The target is a small DUF2835 domain-containing protein from Gammaproteobacteria, and the sequence used here may be just one domain of it. The binding site combines a helical stretch, carrying proline, leucine and tyrosine side chains, with a neighboring arginine- and lysine-bearing segment that runs out into a loop.

The target sequence is: MRDYILDLFITPEELLRYYSGEVVTVVARSRSGVTVRFAARHLRKHVTSSGIRGTFRLTTDDQNRFIALDSL

The starting design, a 92-residue minibinder, is: MLSEEEVYDRLDRYARQIFRLIERIRAEGRVDRRLIREIERKLERMRRYARRYNNESVRNFARFLARELKRKLREVIEEARGGRGGRRRRRR

This is the structural model for those sequences.
């Protein structure tokens, strides 16, 4: 199990680009400086009228497969 | 027995279908009323679909998609009507 702390700032317009395409990957840099990638579908339950703005914890297994994305 | 994930996936499919139709209007460079009506029908179907589920996050996501897709549609229609003063920056 690996945790990455992400500060995400994604505007509504940027978010629309994720969901208007067929397959979309979010690329972000963690606070520890690691570049992480996960499917944008995992942002969907966190969307607000302001887009995505906040700090999140990304949890993966040891093979870097997605487990969870939690709002902090 | 629809999971929350299946509902989100259906909303994604609606959004992609609508976005492709909007981009087709842009590519045609003209106000295509048949495409606009189809887009409006799909937006209504997407919103009705989301209302079937008593889930705030699903409703928030659907509302976000509808708002942003409507905004994009209005933008594209205005461009197609010949807002020539705001000419596209990209040239062939």
């Amino acid at each position: 199990m690996r945790d990455y702390i992400l500060d995400l700032f994604i505007t509504p317009e940027e978010l629309l680009r994720y969901y208007s395409g067929e397959v979309v990957t979010v690329v972000a840099r963690s606070r520890s400086g690691v570049t992480v990638r996960f499917a944008a579908r995992h942002l969907r339950k966190h969307v607000t009228s302001s887009g995505i703005r906040g700090t999140f914890r990304l949890t993966t297994d040891d093979q870097n497969r997605f487990i969870a994305l939690d709002s902090l | 027995m629809l999971s929350e994930e299946e509902v989100y996936d259906r909303l994604d499919r609606y959004a992609r279908q609508i976005f492709r139709l909007i981009e087709r209007i842009r590519a045609e460079g003209r106000v295509d009323r048949r495409l606009i009506r189809e887009i409006e029908r799909k937006l209504e179907r997407m919103r009705r679909y989301a209302r079937r589920y008593n889930n705030e996050s699903v409703r928030n996501f659907a509302r976000f998609l509808a708002r942003e897709l409507k905004r994009k549609l209005r933008e594209v229609i205005e461009e197609a009507r010949g807002g020539r003063g705001g000419r596209r920056r990209r040239r062939r």

The binder meets the site with its first and third helices. Helix 1 presents Glu5, Tyr8, Asp9 and Asp12 to the basic patch formed by the target's Arg41, Arg44 and Lys45, while its Arg16 and Phe19 lie by the target's Ser20. Helix 3 lays Phe61, Phe64, Glu68 and Leu69 across a more hydrophobic surface made of the target's Pro12, Leu15, Leu16, Tyr19 and Val47. Every structure here, and every conclusion about binding, comes from computational prediction and not from measurement. Each variant is compared with the parent sequence, meaning the best design up to that point.

The first variant combines F19N and F61L and is predicted to be harmless, with no gain either. On helix 1, Asn19 gives up the contact that phenylalanine made with the target's Ser20. On helix 3, Leu61 still lies against the target's Tyr19 and Val47 but no longer reaches Arg44. The salt bridge from the binder's Glu5 to the target's Arg41 also disappears. The mutations may each matter little or may offset one another, and neither is kept.

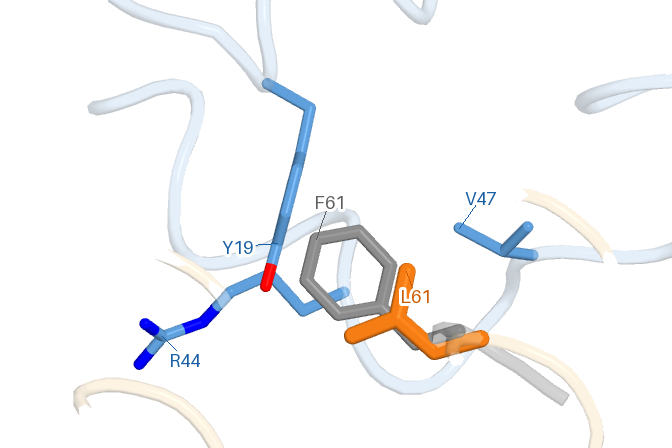
F61L beside the target's Tyr19, Arg44 and Val47, with the old side chain in gray, the new one in orange and target residues in blue. Only one of the repeated predictions is pictured each time, with dashes for its possible hydrogen bonds; the text counts only contacts that most of the models share.

E68M, on helix 3, is neither favored nor disfavored by the calculation. Glutamate already rests its aliphatic portion against the target's Pro12 and Leu16, and methionine does the same while also reaching Glu13. A nonpolar side chain might seem the better match here, but the extra contact brings no advantage, and Glu68 stays.

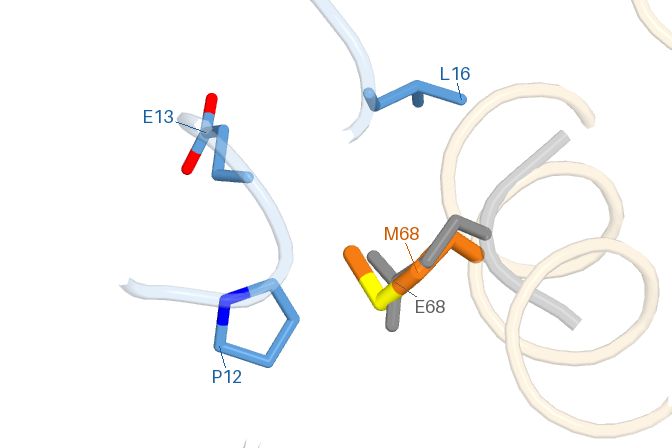
E68M with the target's Pro12, Glu13 and Leu16.

Y8F together with A15G, both on helix 1, is predicted to be helpful. Phe8 does what tyrosine did, lying against the target's Arg44 and Lys45 and keeping the backbone hydrogen bond to Arg44, so the hydroxyl appears dispensable. Ala15 only grazed the target's Tyr19, and glycine makes no lasting contact. The binder's Glu5 meanwhile loses its salt bridge to the target's Arg44. These contacts do not explain the gain, and it cannot be assigned to either mutation alone. Both enter the parent sequence.

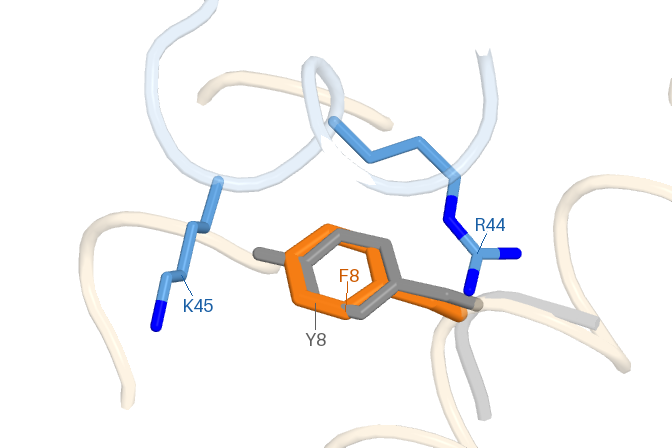
Y8F against the target's Arg44 and Lys45.

The calculation is indifferent to E68Y. The tyrosine covers the target's Pro12 and Leu16, as glutamate does, and adds a hydrogen bond to the backbone of Ser49 in the target's loop. Such a bond may do little more than replace one to water, which would explain why it earns nothing. The parent sequence is unchanged.

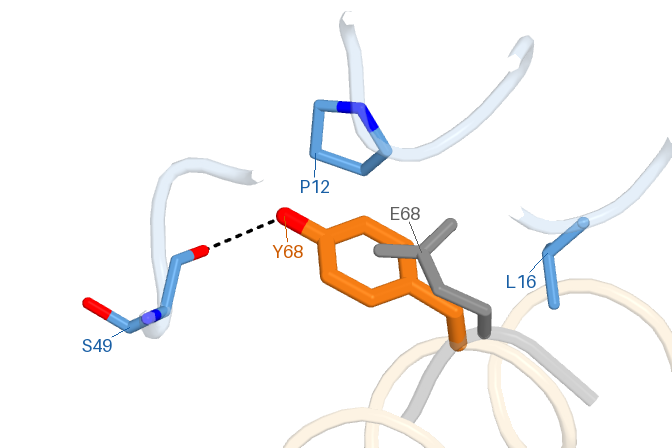
E68Y with the target's Pro12, Leu16 and Ser49.

A variant carrying R16N, L65F and E68K is predicted to be very harmful. In the parent sequence, the binder's Arg16 only brushes the target's Tyr19, and Asn16 is similarly marginal beside Tyr19 and Ser20. On helix 3, Phe65 presses against the target's Leu16 and Tyr19, which leucine only skimmed. Lys68 retains the contacts with the target's Pro12 and Leu16 and forms a salt bridge with Glu13, and the binder's Glu5 regains its bridge to the target's Arg44. On paper the interface is richer, so the contacts do not account for the loss. Crowding by the larger ring at position 65 is one possibility, but no mutation is isolated, and all are dropped.

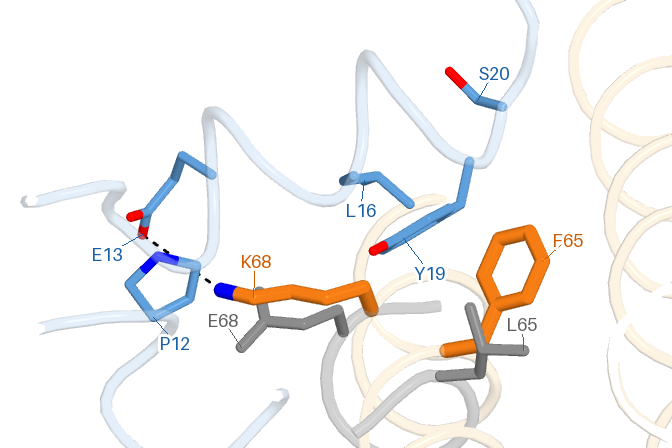
E68K and L65F near the target's Pro12, Glu13, Leu16, Tyr19 and Ser20.

F61L, now on its own, is favored by the calculation. Phenylalanine touched the target's Tyr19, Arg44 and Val47, whereas leucine keeps Arg44 and Val47 and withdraws from Tyr19. A smaller hydrophobic side chain plausibly lets the surrounding residues settle more comfortably against the target. The same mutation gave no net gain in the first variant, but there it came with F19N and in a different parent sequence, either of which could have masked the benefit. Leu61 is carried forward.

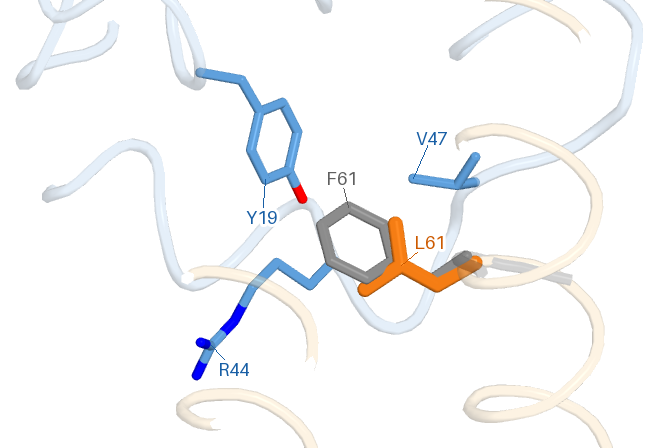
F61L among the target's Tyr19, Arg44 and Val47.

F19Y is predicted to be harmless but no improvement. Phenylalanine at this helix 1 position contacts the target's Ser20, and tyrosine extends that to the target's Leu16 and Tyr19. The broader footprint evidently adds little by itself, and the parent sequence retains Phe19.

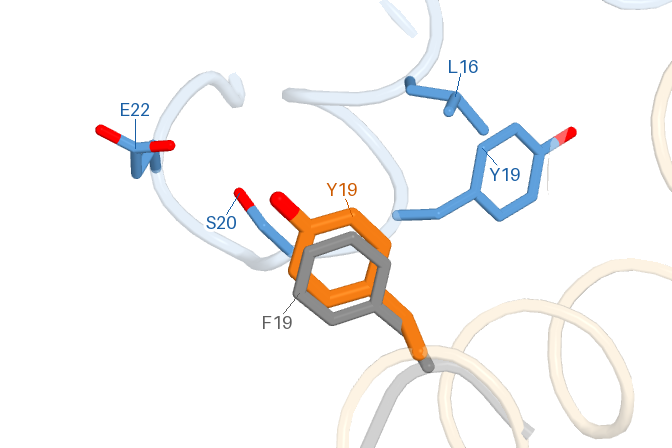
F19Y with the target's Leu16, Tyr19, Ser20 and Glu22.

The single mutation D12L is strongly disfavored by the calculation. In the current parent sequence, Asp12 on helix 1 nestles among the target's Tyr18, Tyr19 and Arg44, hydrogen bonding to the tyrosines and forming a salt bridge with the arginine. Leucine is of broadly similar shape but can make none of these polar interactions, and it touches only the target's Tyr19. The damage also spreads: the binder's Asp9 loses its salt bridge to the target's Arg44, and the binder's Leu65 loses contact with the target's Tyr19. The carboxylate seems to organize this whole part of the interface, and it stays.

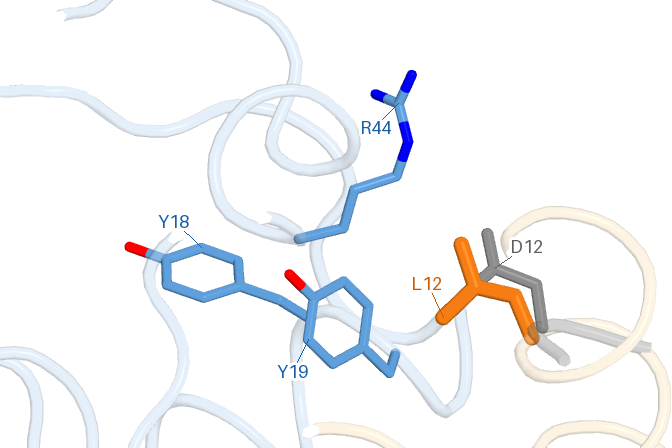
D12L among the target's Tyr18, Tyr19 and Arg44.

F64R, too, is predicted to be very harmful. Phe64 on helix 3 sits in the hydrophobic patch formed by the target's Pro12, Leu15 and Val47. Arginine still touches Pro12 and Val47 but leaves Leu15 and reaches Ser49, hydrogen bonding to its backbone. The binder's Arg67 loses its own bond to that same backbone, so the new interaction is really an exchange. The likely cost is that a flexible, charged side chain fills this nonpolar patch far less well than a ring. Phe64 remains.

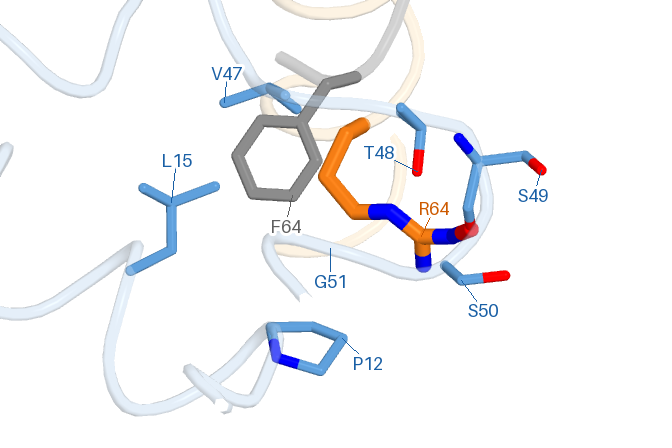
F64R with the target's Pro12, Leu15, Val47, Thr48, Ser49, Ser50 and Gly51.

Pairing F19Y with L69F is predicted to be neutral. The binder's Tyr19 contacts the target's Tyr19 as well as Ser20, and Phe69 on helix 3 adds the target's Tyr19 to the Leu16 contact that leucine already had. However, the binder's Asp12 loses both its hydrogen bond and its packing with that same target tyrosine. The new aromatic contacts may simply be paid for by this loss, and the pair is not adopted.

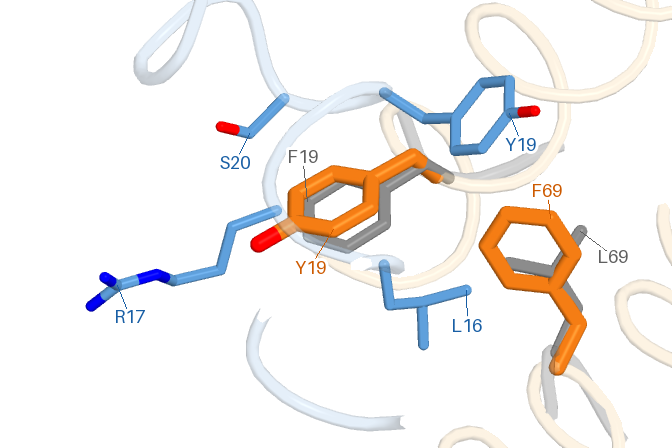
F19Y and L69F beside the target's Leu16, Arg17, Tyr19 and Ser20.

The combination of E5P, F19L and L61D is heavily disfavored by the calculation. In the parent sequence, Glu5 forms a salt bridge with the target's Arg44, Phe19 meets Ser20, and Leu61 lies against Arg44 and Val47. The variant cannot be placed reliably on the target, so there are no new contacts to interpret. Putting a carboxylate against the target's Val47 is a plausible problem, as is a proline in helix 1, but their effects cannot be separated. None of the mutations is kept.

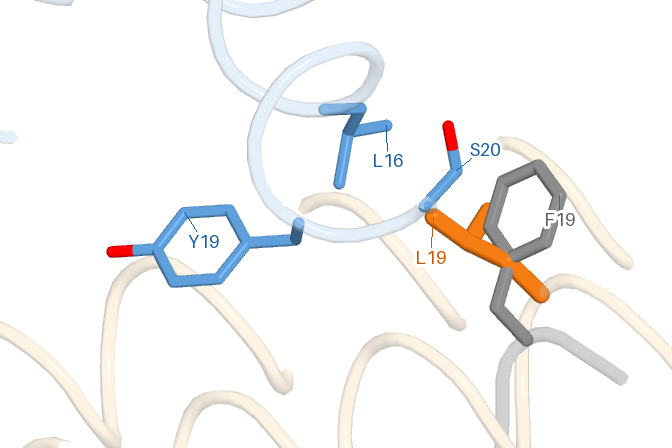
F19L with the target's Leu16, Tyr19 and Ser20.

D12M, F64S and L69N together are predicted to be severely harmful. Again the binding geometry is too uncertain to read. The variant removes the carboxylate that engages the target's Tyr18, Tyr19 and Arg44, the ring that covers Pro12, Leu15 and Val47, and the leucine that meets Leu16. The result agrees with the single mutations at binder positions 12 and 64, though it says little about position 69. The parent sequence stands.

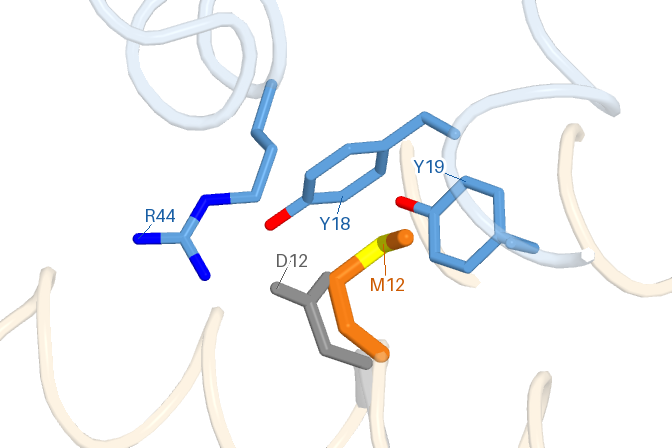
D12M near the target's Tyr18, Tyr19 and Arg44, with the variant laid onto the earlier design's pose.

The calculation disfavors the helix 3 variant F64L, E68D and R71S. Leu64 keeps the target's Pro12 and Val47 but, like arginine before it, misses Leu15. The shorter Asp68 only grazes the target's Pro12, Glu13 and Leu16, and Ser71 gives up arginine's faint contact with Glu13. The binder's Asn60 gains a hydrogen bond to the backbone of the target's Val47, while the binder's Leu61 loses its contact with that valine. Shortening all these side chains probably leaves the hydrophobic surface less well covered, although no single mutation can be blamed. The variant is set aside.

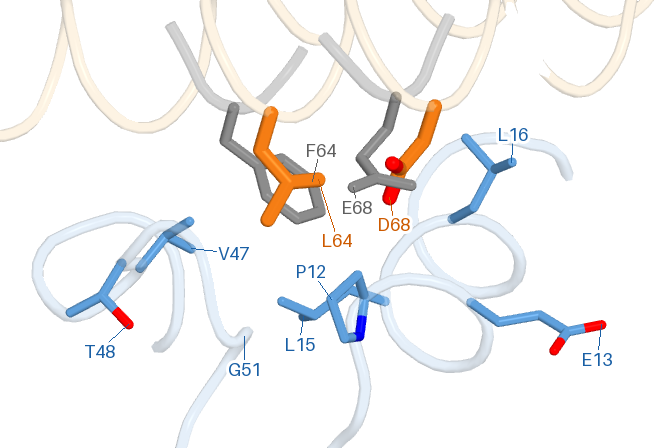
F64L and E68D with the target's Pro12, Glu13, Leu15, Leu16, Val47, Thr48 and Gly51.

E5V, near the start of helix 1, is predicted to be harmless. Valine trades the salt bridge with the target's Arg44 for a glancing contact. That bridge has come and gone in other variants, and it may be expendable because the binder's Asp9 and Asp12 also engage the arginine. With nothing gained, Glu5 stays.

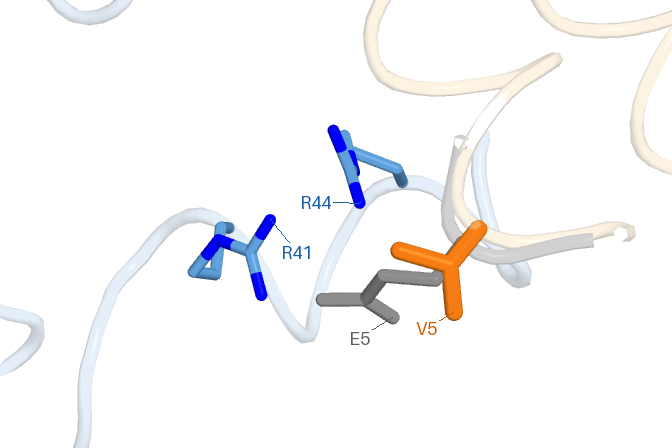
E5V with the target's Arg41 and Arg44.

Introducing F8L, L65A and E68R is strongly disfavored by the calculation. Leu8 preserves the backbone hydrogen bond to the target's Arg44 and the contacts with Arg44 and Lys45, and Ala65 still touches the target's Tyr19. Arg68 lies against the target's Pro12 and Leu16 and adds a salt bridge with Glu13, while the binder's Arg67 loses its hydrogen bond to the backbone of the target's Ser49. These modest changes hardly explain so large a drop. Like the variant containing L65F and E68K, this one both replaces Leu65 and puts a positive charge at position 68, so either feature is suspect. It is not carried forward.

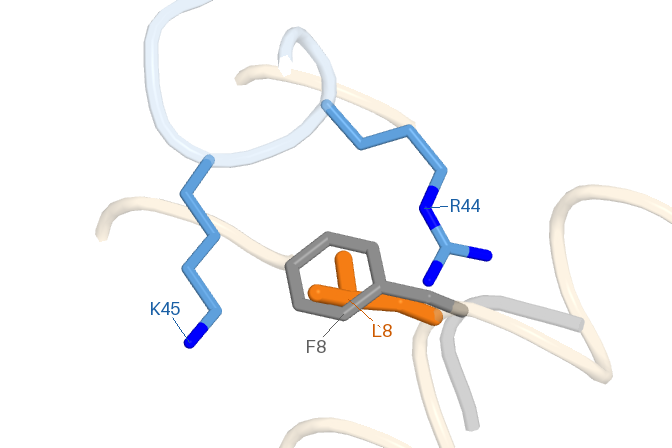
F8L against the target's Arg44 and Lys45.

R26W with G86P is predicted to make no real difference. Position 26 is on helix 1 and position 86 is in a loop near the binder's C-terminus, and neither has a persistent contact with the target before or after mutation. The parent sequence stays as it is.

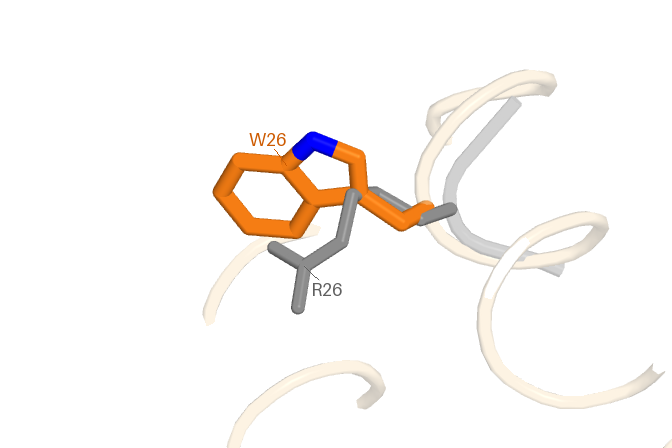
R26W, with no target residue close enough to be drawn.

The variant R16F, F19Y and L69F is predicted to be helpful. The binder's Arg16 hydrogen bonded to the target's Tyr18 and lay against Tyr19, whereas Phe16 gives up the bond and packs against both tyrosines. The binder's Tyr19 again meets the target's Tyr19 and Ser20, Phe69 meets Leu16 and Tyr19, and the binder's Lys72 gains a contact with the target's Leu16. This time the binder's Asp12 keeps its hold on the target's Tyr19. Since F19Y and L69F were neutral as a pair in the same parent sequence, R16F is what makes the difference, though it may need the other two. It plausibly completes an aromatic cluster around the target's tyrosines. All three mutations join the parent sequence.

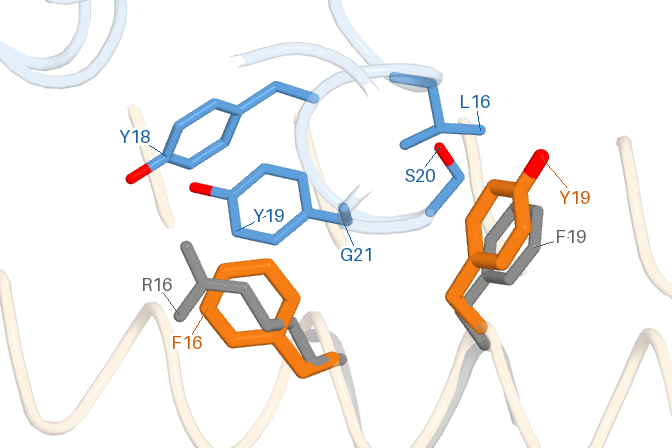
F19Y and R16F with the target's Leu16, Tyr18, Tyr19, Ser20 and Gly21.

The calculation shows no preference for or against A27Q. Neither alanine nor glutamine at this helix 1 position makes a lasting contact with the target, and Ala27 is retained.

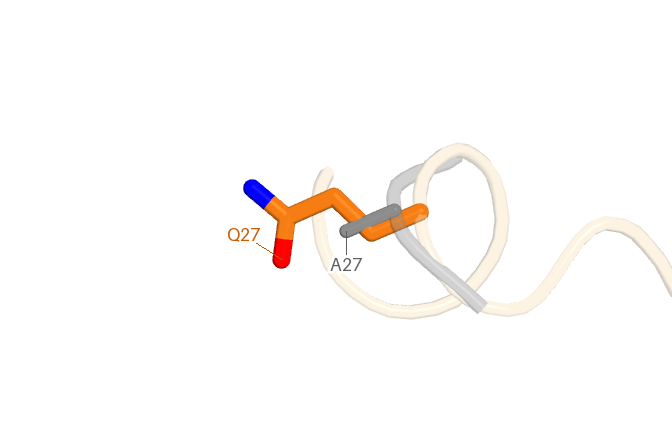
A27Q, with no target residue near enough to be drawn.

The best design overall carries Y8F, A15G, R16F, F19Y, F61L and L69F. It is strongly favored over the starting design by the calculation, and its interface is predicted with confidence.

Its sequence is: MLSEEEVFDRLDRYGFQIYRLIERIRAEGRVDRRLIREIERKLERMRRYARRYNNESVRNLARFLAREFKRKLREVIEEARGGRGGRRRRRR

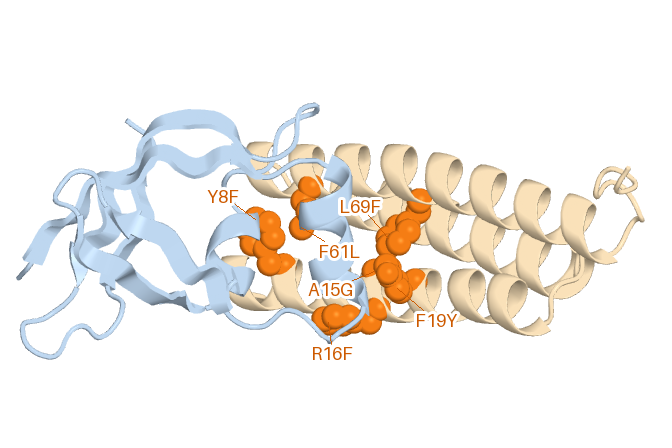
The whole final complex, with the target in pale blue, the binder in pale orange and the side chains that differ from the start as orange spheres.

The predictions favor a binder that is acidic toward the target's basic patch and hydrophobic over the surface beside it. The clearest requirements are an aspartate at binder position 12, engaging the target's Tyr18, Tyr19 and Arg44, and a phenylalanine at position 64, covering Pro12, Leu15 and Val47. Position 61 does better with leucine than with phenylalanine against the target's Val47 and Arg44. Aromatic side chains at binder positions 16, 19 and 69 are favored as a group around the target's Leu16, Tyr18 and Tyr19. Phe8 suits the target's Arg44 and Lys45, although its benefit is seen only together with Gly15. Asp9 supports the acidic face, while Glu5 is replaceable, and position 68 accepts glutamate, methionine or tyrosine against the target's Pro12 and Leu16.

The predictions argue against a nonpolar residue at position 12, a charged one at position 64, and shortening several helix 3 side chains at once. Replacing Leu65 and placing a positive charge at position 68 also call for caution, though these are only tested together and alongside other mutations. An extra hydrogen bond or salt bridge is not enough to improve predicted binding here, and the mutations tried away from the interface bring no computed gain.